The target is a cupin domain-containing protein from Verrucomicrobiaceae, and the sequence used here may be just one domain of it.

Target sequence: MSTETSPPSSMLLRAQDTPALDVFGTQVTVLGGAAQTAGVFSLARIVCPPGTGAPPHTHVETEHFHVLRGRLTVQRADEQLELLPGDTIHIPSGLPHAFANRSAAETEFISAATPGGHEHFFREADELSRSGRFNPETAGALCQRHGITLL

The binder is a nanobody of 124 residues, starting from this sequence: QVQLVESGGSLVQPGGSLRLSCAASGRISIINTIGWFRQAPGKEREFVAAIIWSIGSTNYADSAKGRFTLSRDNTKNTVYLQMNSLKPDDTAVYYCAAAVFGRSGTSESKYDYWGQGTQVTVSS

Backbone model:
Amino acid sequence: MSTETSPPSSMLLRAQDTPALDVFGTQVTVLGGAAQTAGVFSLARIVCPPGTGAPPHTHVETEHFHVLRGRLTVQRADEQLELLPGDTIHIPSGLPHAFANRSAAETEFISAATPGGHEHFFREADELSRSGRFNPETAGALCQRHGITLL
Amino acid sequence: QVQLVESGGSLVQPGGSLRLSCAASGRISIINTIGWFRQAPGKEREFVAAIIWSIGSTNYADSAKGRFTLSRDNTKNTVYLQMNSLKPDDTAVYYCAAAVFGRSGTSESKYDYWGQGTQVTVSS
């Protein structure tokens, strides 16, 4: 007598059904979270208006950035790099890094992070914005709770 | 958490030059962008220039392009606004502002910390 198991669930996300989150001035769409990936990784699409980005920081997640549109400036340790559409950068766990869109047009890239769970940070950041509770103190505490160390 | 102090404002003749300073202290690591804004008597506060702190990239309002230069001293946590070819229309209180985390833009609503302002007067 065999035990019946359900096949792994498959998920389709339509663009019109995945609203963007406001993460400190960038627009983040969660494409895959820990629930779908069994905690293995998280996947997001990030749109950066001119001048936005992330200051120098570290976290335990390893990341890949893959540029879809525009230009992304990435500071990785001591090196500053320009990524163009089609370029991918790997950022190892704990490596100091920053990014910004220093152009006059929007930049769009995919961010994959492992282990999964980074989407929880994005969702809490959006909640701070939508609820009017964003300020430097609440944002700093959020980073700390999610293991993001600002340098 | 972040304090900004402007200095360098004074009276100067048309065609003259002036360098403003914005010294940042406190939790510097959260700064993404330092911007300069100005407010002339009877007018709304308007964007002048901004620098992305970590990367050093700058952008300027049309009224400032070619005349003003924004730079950062990496050792002093200070941003300088060099203003050349000054005109009476440049008379205003100049404010330094910081946008934190990943925020940036030309709208004052993007900036979380503000200095007290420094007066620049261009007149004979």

The site spans a strand running from target G51 to A54, neighbouring strands, a helix bearing P136, A139, G140 and C143, and loops that supply F24, R102, F134 and L150. Numbering is sequential along each chain, with no antibody scheme. All structures and outcomes described here are computed, and none has been measured. Each design is made from, and compared with, the best so far, called the baseline.

The first design combines S54V, S104P and Y113A. Binder S54, in CDR2, grazes target Q75, while in CDR3, S104 lies against target G51 and T52, and Y113 against P136. The design comes out far behind in the prediction, with no reliable binding pose. Proline may distort the loop and alanine gives up a ring, but the effects cannot be separated.

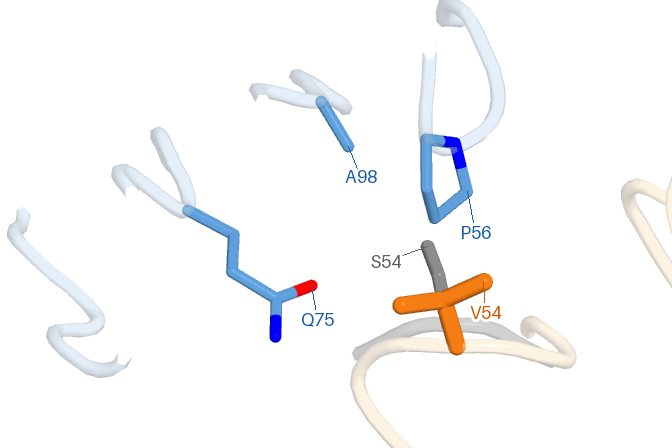
S54V laid onto the baseline pose near target P56, Q75 and A98, with the old side chain gray, the new one orange and target residues blue. Here and below, any dashes link polar atoms that lie close in one sampled model; some don't hold up in repeat predictions, and the text doesn't count them.

N32W changes a CDR1 asparagine that hydrogen-bonds to the backbone of target G51. Predicted affinity stays about level. Tryptophan keeps that bond and spreads over target T52, G53, A54, P55 and A100. The extra contact brings no evident gain, and the mutation is not kept.

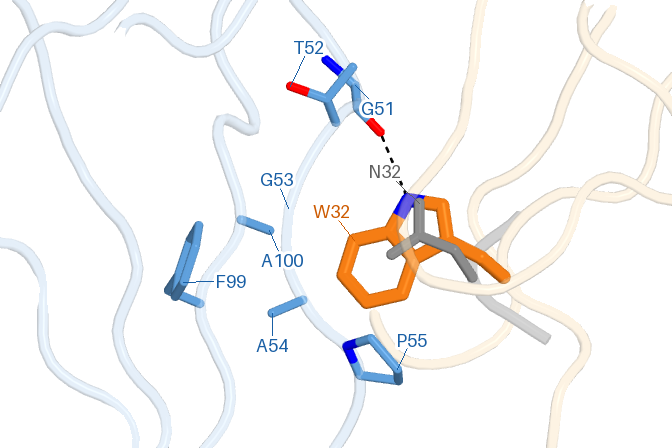
N32W beside target G51 to P55, F99 and A100.

Next come S54K, F101Y and S104T. The two binder serines lie by target Q75 and by G51 and T52, respectively. Binder F101, in CDR3, sits among target F24, P136, A139, G140, C143 and L150. The predicted effect is strongly negative, and the pose becomes uncertain. A hydroxyl may be unwelcome in that largely nonpolar pocket, though either serine mutation could also be responsible.

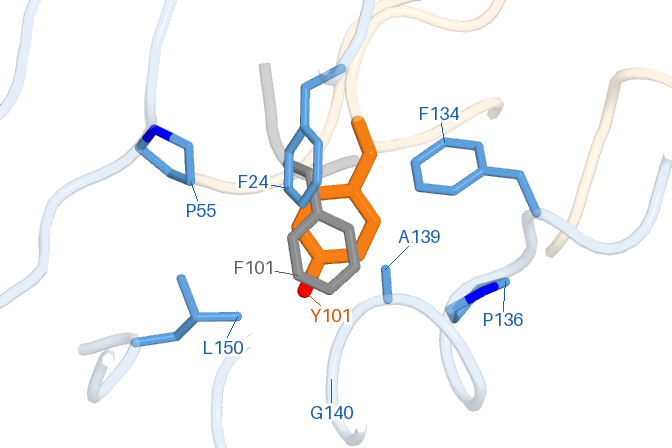
F101Y among target F24, P55, F134, P136, A139, G140 and L150.

R103G removes a CDR3 side chain that rests against target F24 and F134. This is expected to hurt badly, and no dependable pose emerges. Arginine's long chain and flat charged tip suit aromatic neighbours, so glycine probably sacrifices useful packing and may also loosen the loop.

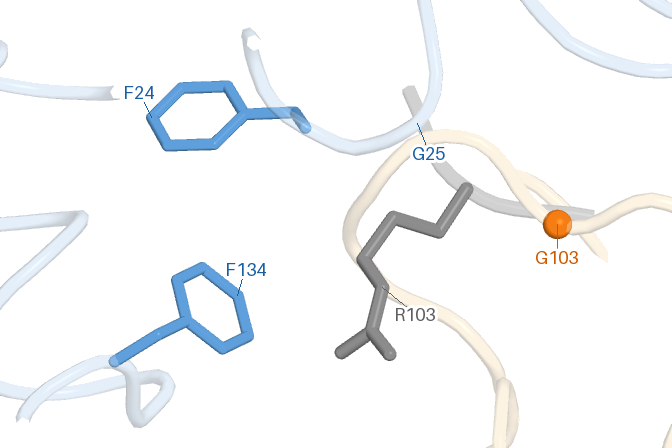
R103G laid onto the baseline pose, with target F24, G25 and F134.

I30S replaces a CDR1 isoleucine that only brushes target L150. The prediction hardly moves. Serine brushes the same residue, suggesting that this peripheral position asks little of its side chain. The baseline stands.

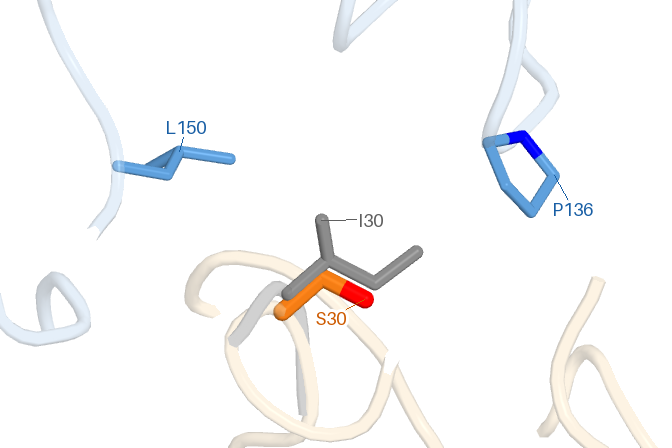
I30S near target P136 and L150.

D112E lengthens, by one carbon, a CDR3 aspartate that touches target P136. Predicted affinity falls, and the binder cannot be placed with confidence. The charge is unchanged, so a longer reach may put the carboxylate somewhere awkward, but there are no contacts to confirm this.

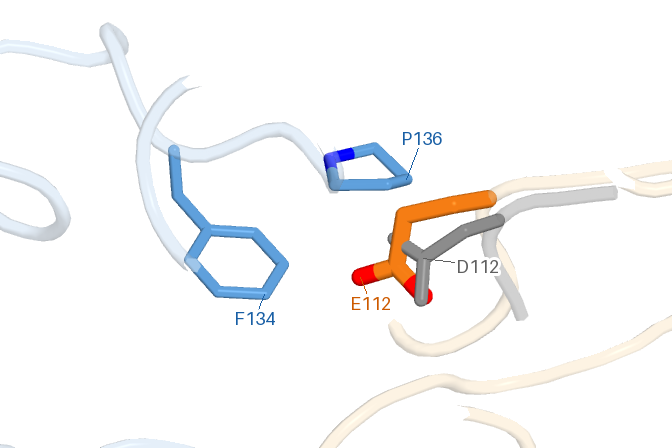
D112E next to target F134 and P136.

The next design carries S29V, I30M and F101I. Binder S29 lightly touches target P55 and L151, I30 lightly touches L150, and F101 occupies the pocket between target F24 and the helix. The modelled interface deteriorates sharply, leaving no trustworthy pose. Branched isoleucine may fill the pocket less well than a flat ring, although the CDR1 mutations remain suspects too.

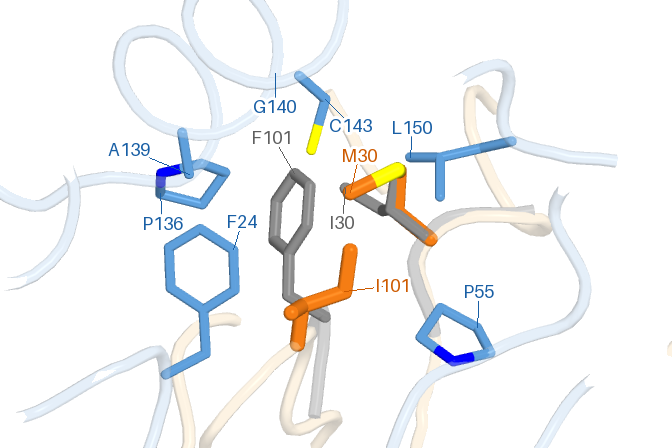
F101I and I30M laid onto the baseline pose, with target F24, P55, the helix residues and L150.

G102L, R103N and Y113R all alter CDR3. Binder G102 makes a backbone-to-backbone hydrogen bond with target G53, R103 leans on target F24 and F134, and Y113 on P136. Predicted affinity falls steeply, with no convincing pose. Leucine may crowd the close approach of the two backbones, and the design also gives up the arginine that proved costly to remove.

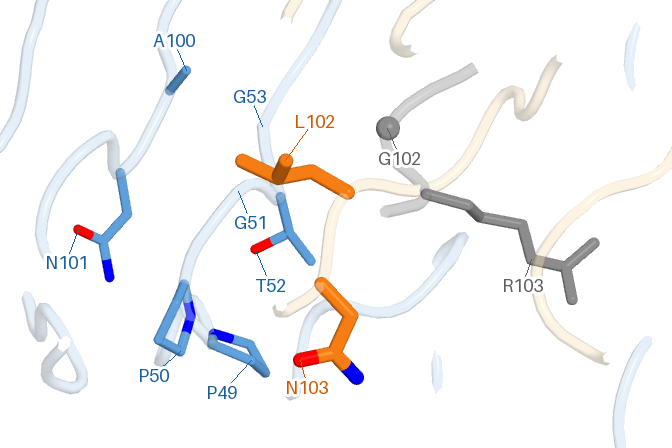
G102L and R103N laid onto the baseline pose, near target P49 to G53, A100 and N101.

T33H, V100L and G102V enlarge three binder residues. T33 skims target G51, V100 contacts P136, and G102 bonds to the G53 backbone. This design comes out well behind in the prediction and has no settled pose. Lack of room at binder position 102 is again plausible, but is not tested alone.

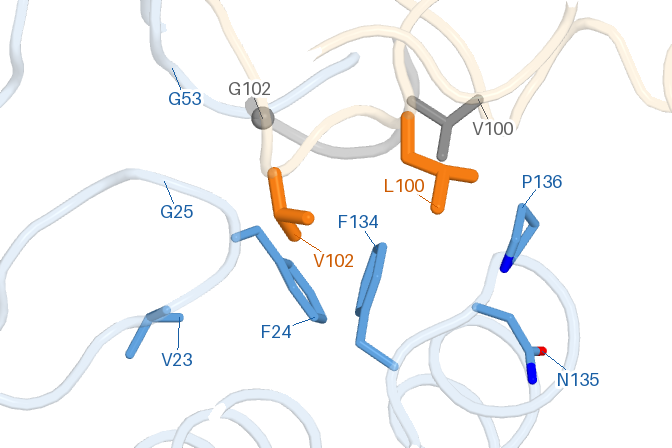
G102V and V100L laid onto the baseline pose, near target V23 to G25, G53 and F134 to P136.

N32W returns, now with S54F and D112Y. In the baseline, binder N32 bonds to the target G51 backbone, S54 grazes Q75, and D112 touches P136. The modelled interface improves greatly, and all three mutations are carried forward.

Binder W32 keeps the bond and covers target T52 to P55 and A100, as it did alone. Binder F54 reaches target P56, Q75 and A98, Y112 lies against N135 and P136, and V100 picks up F134. Aromatic rings stack well on prolines, which may explain why they suit these edges of the site. Since N32W alone was neutral, the gain probably needs at least one of the other mutations, but their shares are unknown.

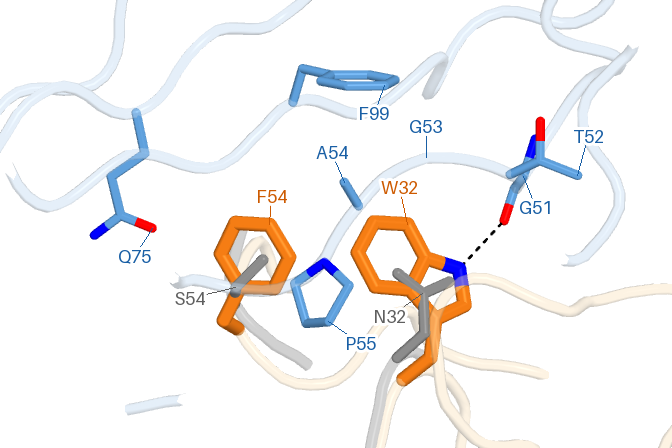
N32W and S54F, with target G51 to P55, Q75 and F99.

S29D, I30L and F101M are tried on the new baseline. Here binder S29 contacts target L151, I30 is marginally in touch with P136 and L150, and F101 has added F134 to its pocket. The predicted effect is negative. Binder D29 shifts to target L150, and L30 stays marginal. M101 retains target F24, F134, A139 and L150 but loses P136, G140 and C143, while binder G102 loses its backbone bond. Slender methionine seems to engage the helix less fully, though the new charge at position 29 could also matter.

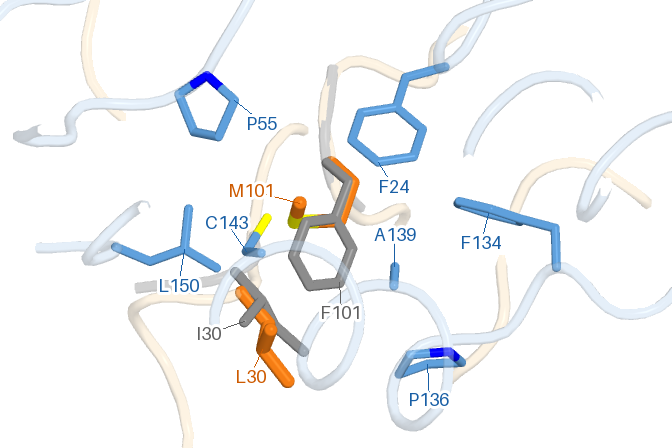
F101M and I30L, with target F24, P55, F134, P136, A139, C143 and L150.

S57D, F101H and G102S change a CDR2 serine resting on target R102, the binder's pocket phenylalanine, and the glycine bonded to target G53. Together they are expected to hurt. Binder D57 forms a salt bridge with target R102, and S102 hydrogen-bonds to the backbones of target F24 and G53. However, H101 touches only target F134, and binder R103 loses F24. The new polar bonds apparently cannot make up for a vacated hydrophobic pocket.

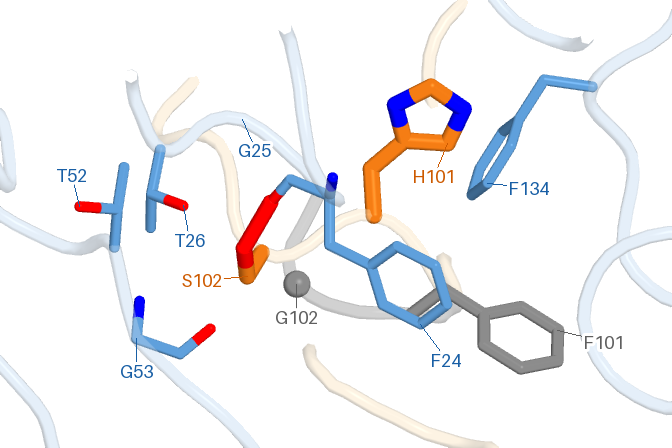
F101H and G102S, with the baseline binder laid onto the new pose, near target F24 to T26, T52, G53 and F134.

Another design joins I52T, G102E and S104R. Binder I52 and S104 both touch target G51, and G102 pairs with the G53 backbone. Predicted affinity drops heavily, and no credible pose is found. Two long, charged side chains may be hard to fit against this strand, and threonine also gives up some nonpolar surface.

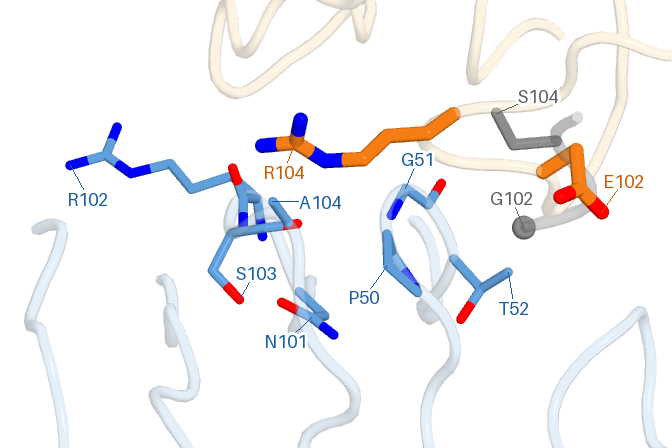
G102E and S104R laid onto the baseline pose, near target P50 to T52 and N101 to A104.

W32Y, V100F and S104T come next. Binder W32 covers the target strand and bonds to G51, V100 touches F134, and S104 touches G51. The predicted effect is roughly neutral. Binder Y32 hydrogen-bonds to the backbones of target G51, T52 and G53, F100 extends to N135 and P136, and T104 stays on G51. Meanwhile, binder F101 loses target P136 and G140, and G102 loses its backbone bond. Gains and losses may cancel, and the baseline is retained.

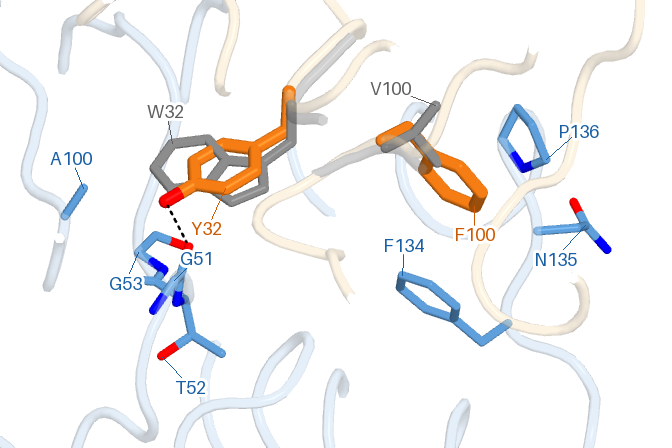
W32Y and V100F, with target G51 to G53, A100 and F134 to P136.

A99S adds a hydroxyl to a CDR3 residue that has no persistent contact with the target. The design comes out ahead in the prediction and becomes the baseline. Binder S99 makes no lasting contact either, but Y112 now rests on target F134 and hydrogen-bonds to its backbone. The effect therefore looks indirect, perhaps through a change in how CDR3 sits.

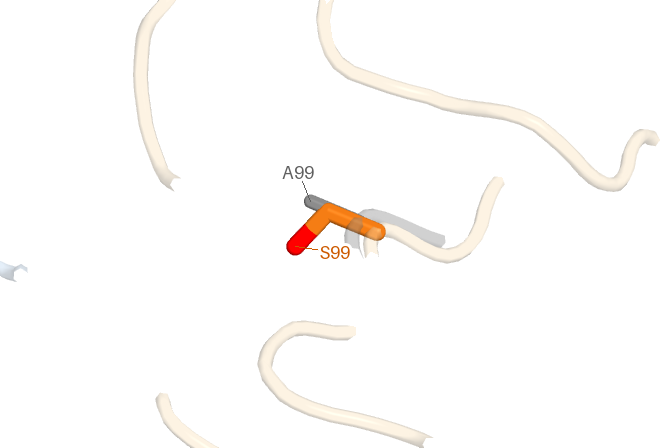
A99S, with no target residue close enough to be drawn.

W32I replaces the binder ring that bonds to target G51 and covers T52 to P55 and A100. The modelled interface deteriorates. Isoleucine touches only target T52 and G53 and lacks the G51 bond. Binder G102 and Y112 also lose their bonds to the target backbone, and F54 loses Q75. Asparagine, tryptophan and tyrosine all bond to G51, so hydrogen bonding may matter more here than size.

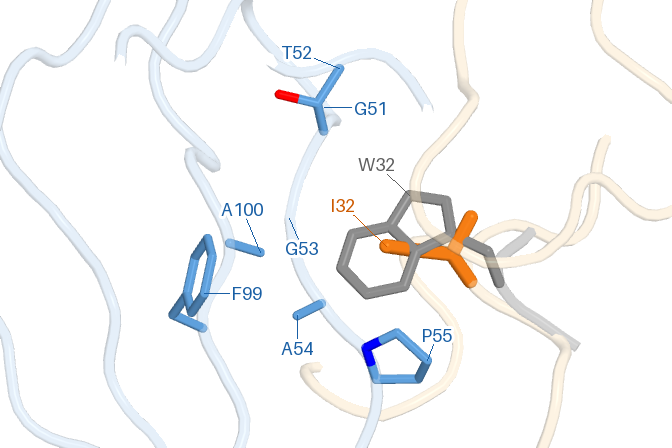
W32I beside target G51 to P55, F99 and A100.

I30T, F101Y and R103S alter binder residues that contact, respectively, target L150, the hydrophobic pocket, and the F24 and F134 rings. Predicted affinity falls a long way. Binder T30 makes no stable contact. Y101 bonds to the target P136 backbone but loses F134, G140 and C143, and S103 trades packing on both rings for a backbone bond with F24. Binder S29 also lets go of target L150 and L151. Once more, new hydrogen bonds seem poor compensation for lost packing.

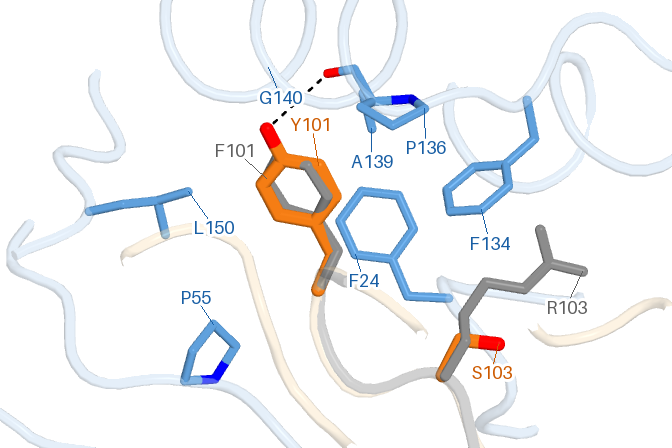
F101Y and R103S, with target F24, P55, F134, P136, A139, G140 and L150.

The best design overall carries N32W, S54F, A99S and D112Y. It comes out far ahead of the start in the prediction, with a confidently modelled interface.

Final sequence: QVQLVESGGSLVQPGGSLRLSCAASGRISIIWTIGWFRQAPGKEREFVAAIIWFIGSTNYADSAKGRFTLSRDNTKNTVYLQMNSLKPDDTAVYYCAASVFGRSGTSESKYYYWGQGTQVTVSS

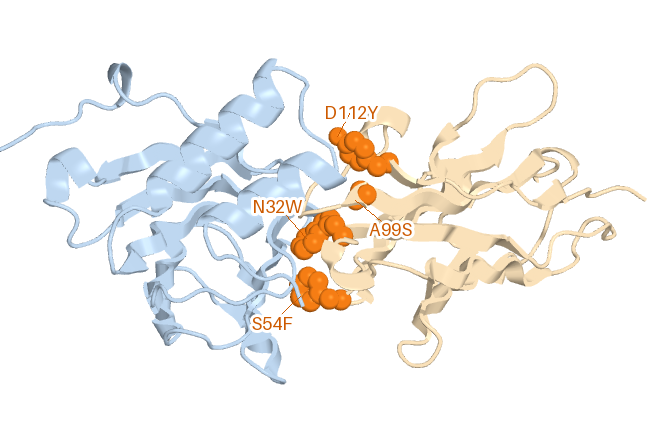
The final complex, with the target pale blue, the binder pale orange and the side chains that differ from the start as orange spheres.

Against this target, the predictions favor a CDR3 core of F101, G102 and R103. Phenylalanine fills the pocket between target F24 and the helix, glycine lies against the G53 backbone, and arginine covers F24 and F134. Every design that changes one of them falls behind, though only R103G isolates the effect.

Around that core, the predictions favor a side chain at binder position 32 that can hydrogen-bond to target G51. They also favor the combination of W32 with an aromatic ring at binder 54, facing target P56, Q75 and A98, and another at binder 112, facing F134 to P136. Serine at binder 99 is expected to help without touching the target, while position 30 appears tolerant. They disfavor isoleucine at binder 32, glutamate at 112, glycine at 103 and, less certainly, added bulk at 102 or any polar bond gained at the cost of the hydrophobic core.